Researcher: The target is subunit IIA of a PTS lactose/cellobiose transporter from Bacillota, with this sequence: MENEMELTIMRLITAAGDARSLAMQAIRAARAGHLDEADALMIECDKKMVDAHQCQTGLIFAETNGSPVPITLLMVHAQDHVMNAMTVKDMAGEMIEMIRAATPAEKPWK

The starting binder is this nanobody: EVQLVESGGGVVQPGGSLRLSCAASGFTFSYSGMSWVRQAPGKGPEWVSYIRAYRNKKRYADSVKGRFTISRDNSKNTLYLQMNSLRPEDTALYYCAKPKGGGYEWDYDLSSQGTLVTVSS

Numbering runs sequentially along each chain, with no antibody scheme. How does the design sit?

Modeller: Every structure and binding effect here is predicted rather than measured. The nanobody lies across acidic helices and neighbouring loops. Its Y31 and Y54 rest on the target helix spanning D39 to D46. Binder R52 forms salt bridges with target D39 and E97, and binder K57 also pairs with E97. Binder W47, Y104 and W106 reach the target's C-terminal tail.

Researcher: The first round substitutes G101S, where the glycine has no steady target contact. Is affinity enhanced?

Modeller: Yes, predicted affinity is enhanced, so this becomes the template, the design that substitutions build on. Serine has no steady contact either, leaving the gain unexplained, though it may restrain the loop.

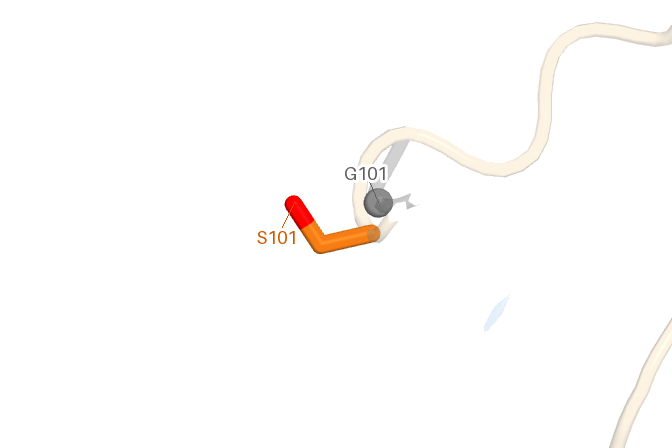
G101S, with no target residue near enough to draw; close-ups show old side chains gray, new ones orange and target residues blue. These views use one predicted model apiece and draw its polar contacts as dashes; a bond that most other predictions lack is treated as absent in the text.

Researcher: Binder Y50 grazes target D36 and R100. Is Y50K tighter, looser or the same?

Modeller: Tighter, as modelled, and K50 joins the template. It forms a salt bridge with D36, plausibly suiting that acid better than tyrosine does. The pose also shifts: binder W47 moves from target W109 to A105 and E106, and binder K57 loses its salt bridge.

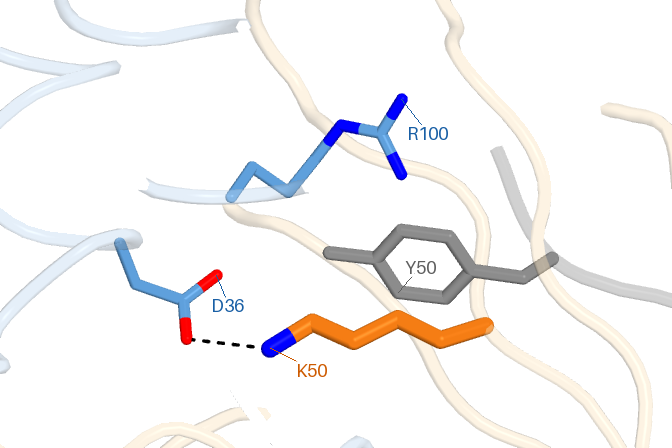
Y50K with target D36 and R100.

Researcher: Binder W106 lies against target E106, K107 and P108. What's the likely effect of W106D?

Modeller: Likely a loss in predicted binding. Aspartate gives up that packing and puts a negative charge near target E106, both probably costly.

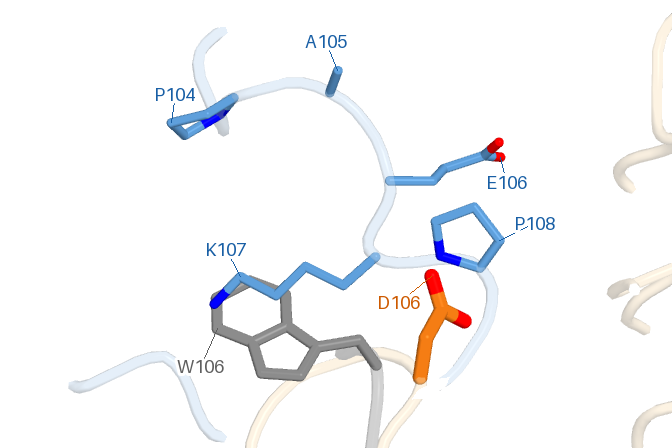
W106D with target P104 through P108.

Researcher: Binder Y54 rests on target D39 and M42. Does Y54M enhance affinity?

Modeller: No, predicted affinity is greatly diminished. No reliable pose emerges, so I can only suggest that flexible methionine replaces the flat ring poorly.

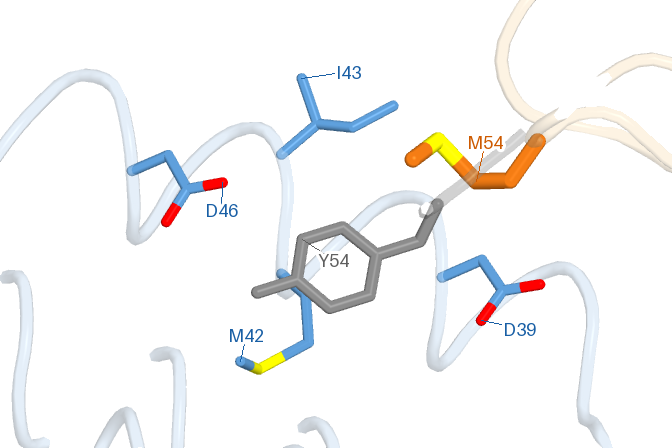
Y54M with target D39, M42, I43 and D46.

Researcher: Binder S30 just brushes target I43. Your verdict on S30L?

Modeller: Much looser, by prediction. Leucine only skims target I43 and K47, while binder W47, K57 and R59 each lose a contact. The added bulk may disturb the fit without burying useful surface.

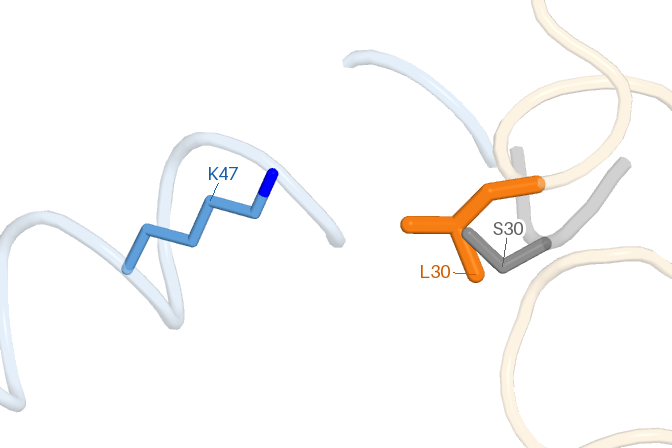
S30L with target K47.

Researcher: Binder P99 sits against target D36. What should P99R do?

Modeller: A large loss in binding is expected, and the binder's placement becomes uncertain. Despite the nearby acid, this spot may need proline's compact, rigid shape more than a positive charge.

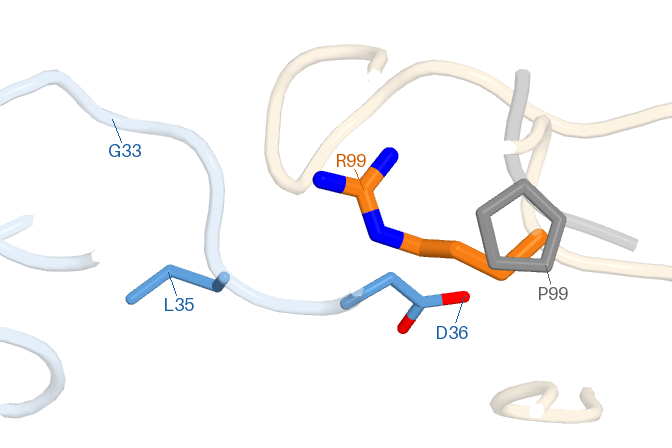
P99R with target G33, L35 and D36.

Researcher: Back to binder W106, which covers target E106 through P108. Does W106Y improve on the template?

Modeller: No, computed affinity is diminished. Tyrosine keeps only the contact with E106, suggesting that a smaller aromatic ring cannot span this stretch of tail.

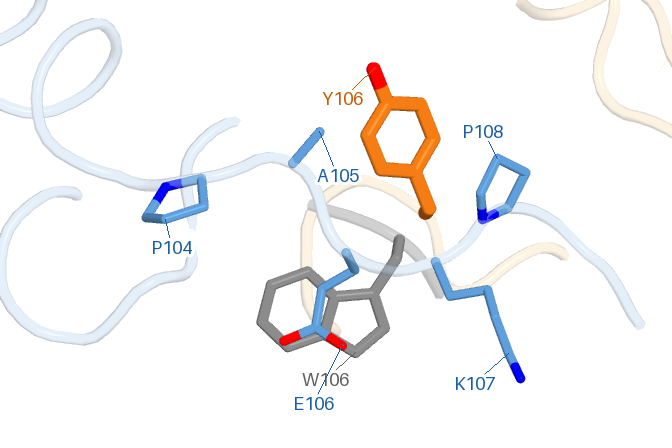
W106Y with target P104 through P108.

Researcher: Binder R59 hydrogen-bonds to the backbone of target T103 and touches A105, but lies near the positive R100. Is R59G tighter or looser?

Modeller: Far looser in the model. Glycine makes no lasting contact, and binder W47 loses its hold on target A105 and E106. These losses seem to outweigh any relief from repulsion.

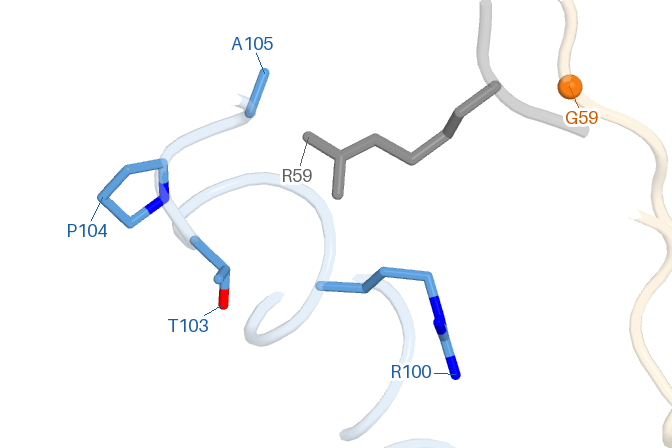
R59G with target R100, T103, P104 and A105.

Researcher: Binder A53 lightly touches target D39 and I43. What's the likely effect of A53V?

Modeller: A large predicted loss. Valine does pack against both, but binder Y31 loses its hydrogen bond to target E44, and binder W47 and R52 lose some packing. The branched side chain may push other contacts out of place.

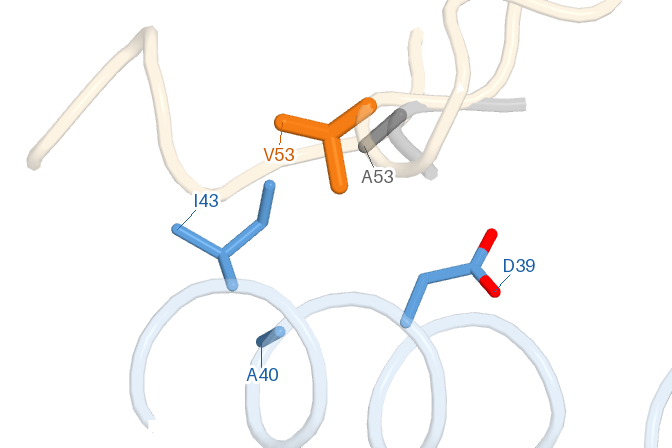
A53V with target D39, A40 and I43.

Researcher: Binder R55 only just reaches target E94. Does R55S show enhanced affinity?

Modeller: No, modelled affinity is diminished. Serine grazes target E97, and the backbone hydrogen bond from binder G103 to target H34 disappears. Arginine's charge may help over this acidic patch even without close contact.

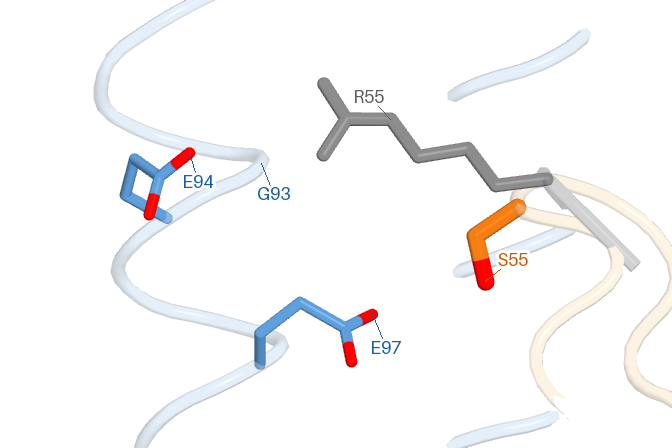
R55S with target G93, E94 and E97.

Researcher: Give a verdict on R59D, which reverses the binder's charge beside target R100, T103 and A105.

Modeller: Looser, the prediction says. Aspartate could in principle attract R100, but finds no stable partner. It is probably too short to replace arginine's contacts with the tail.

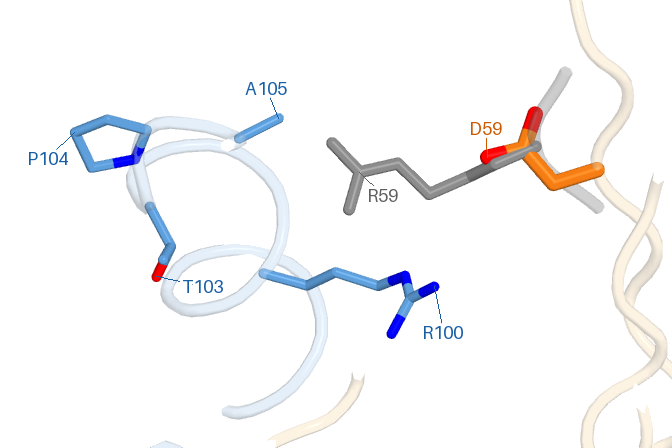
R59D with target R100, T103, P104 and A105.

Researcher: Binder R52 has salt bridges to target D39 and E97, and presses against R100. What would R52S do?

Modeller: A gain in binding is predicted, and S52 enters the template. Serine hardly touches D39 and R100, but other binder residues engage: R55 meets target G93, E105 meets target L35, and R59 hydrogen-bonds to the backbone of target R100, no longer close to its charge. Easing the crowding of positive side chains may be worth more than the salt bridges.

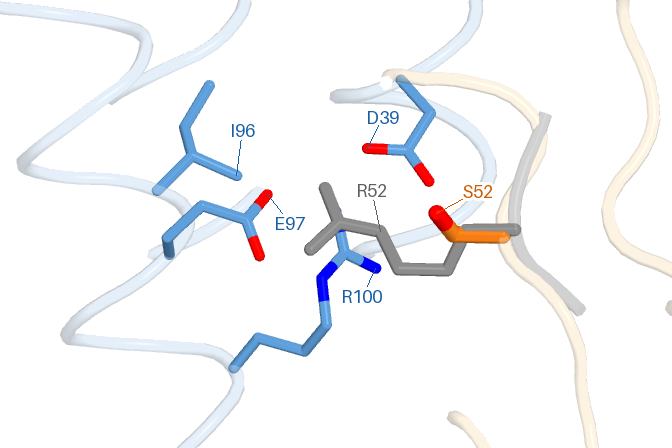
R52S with target D39, I96, E97 and R100.

Researcher: On this template, binder W106 still covers target E106 through P108. Does W106D enhance affinity now?

Modeller: No, it is predicted to fall sharply. Aspartate holds no steady contact, which again points to the value of tryptophan's broad surface.

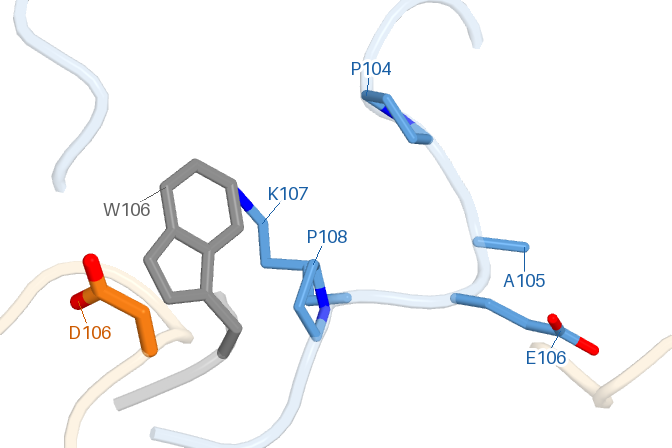
W106D with target P104 through P108.

Researcher: Binder Y31 leans on target A40 and I43. Is Y31V tighter, looser or the same?

Modeller: About the same, as computed, so the template keeps Y31. Valine retains the contact with I43, and that hydrophobic packing may be most of what this position supplies.

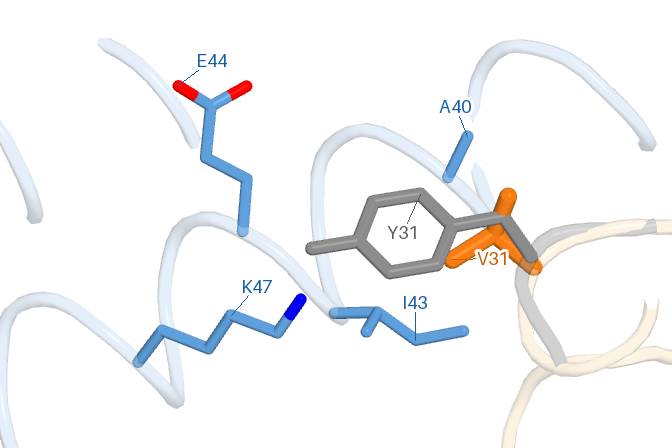
Y31V with target A40, I43, E44 and K47.

Researcher: Binder R55 now touches target G93 and forms a salt bridge with E94. What's the likely effect of R55T?

Modeller: Likely a large loss in modelled binding, with no dependable pose to inspect. Like serine, threonine lacks the reach and charge to pair with E94, which may explain both results.

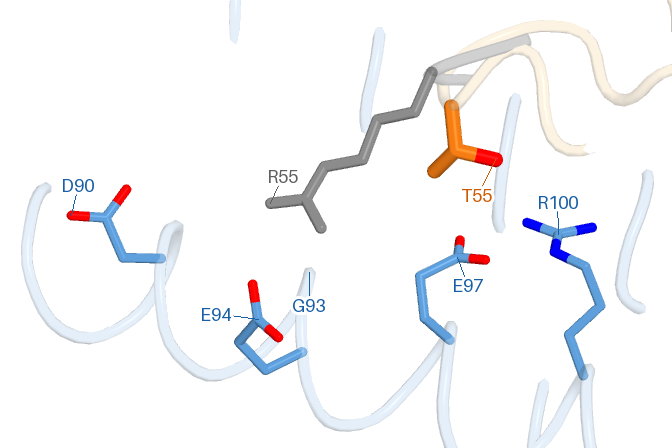
R55T laid onto the earlier design's pose, with target D90, G93, E94, E97 and R100.

Researcher: Binder R59 now bonds to the backbone at target R100 and T103, and touches A105. Is affinity enhanced by R59Y?

Modeller: No, expected affinity is greatly diminished. Tyrosine hydrogen-bonds to target E97 and lies against R100, but the backbone bonds go, as do the salt bridges of binder K50 and R55. The new contacts apparently cannot compensate.

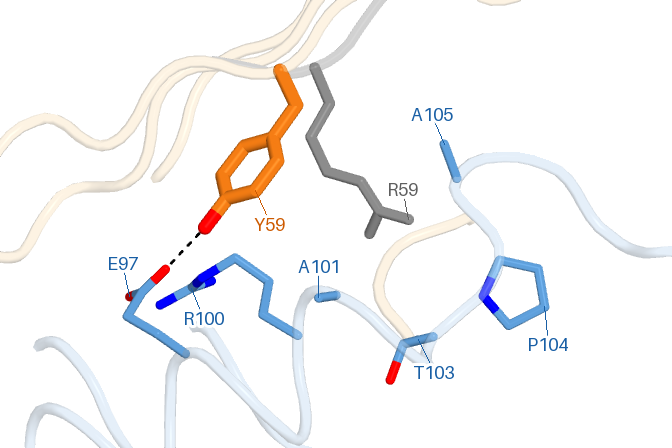
R59Y with target E97, R100, A101 and T103 through A105.

Researcher: And your verdict on W106Q, replacing the binder's ring over target E106, K107 and P108?

Modeller: Much looser, by prediction. Glutamine contacts only K107. Binder V37, P45 and L110 pick up target W109, but that seems a poor exchange for tryptophan's packing.

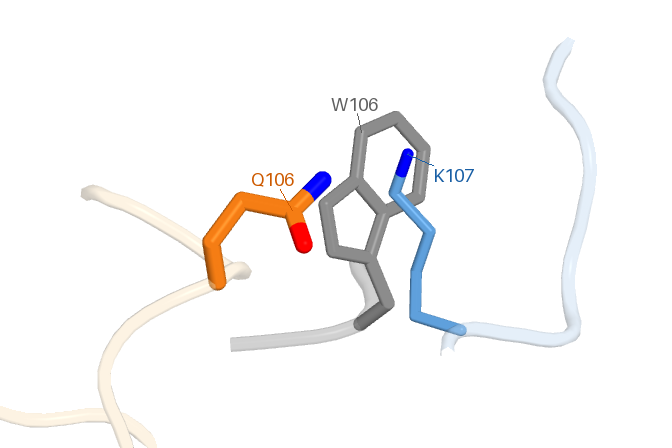
W106Q, with the old binder laid onto the new pose, beside target K107.

Researcher: Which design is best overall?

Modeller: The one carrying G101S, Y50K and R52S. It is predicted to bind far better than the start, with a confidently modelled interface: EVQLVESGGGVVQPGGSLRLSCAASGFTFSYSGMSWVRQAPGKGPEWVSKISAYRNKKRYADSVKGRFTISRDNSKNTLYLQMNSLRPEDTALYYCAKPKSGGYEWDYDLSSQGTLVTVSS

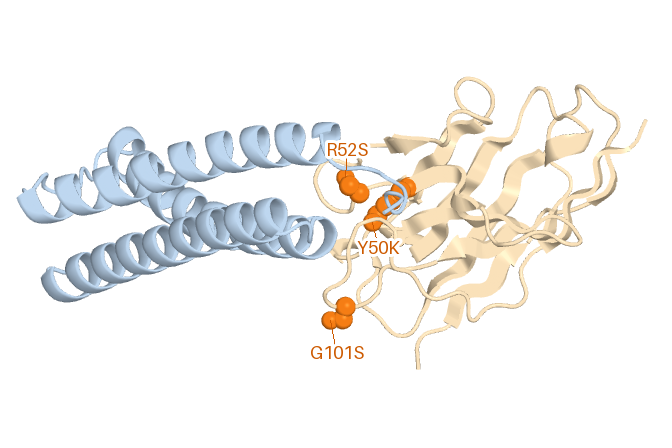
The final complex, target pale blue and binder pale orange, with side chains that differ from the start as orange spheres.

Researcher: So what does this target want from a binder?

Modeller: The predictions favor long, positive side chains placed at particular acids: binder K50 at target D36, and binder R55 at target E94. At binder position 52, beside target R100, they prefer a small serine to arginine. Along the target's tail they favor binder R59 for backbone hydrogen bonds and W106 for broad packing, with the untested W47 also in contact. Against the helix, they favor the binder's aromatic Y54 and compact P99, while position 31 accepts tyrosine or valine. Serine is preferred to glycine at binder position 101, for reasons the contacts don't reveal.

They argue against adding bulk at binder positions 30, 53 and 99, shortening R55, replacing R59 or shrinking W106. Several variants gain contacts yet lose predicted affinity, so judge each new contact against what the rest of the interface gives up.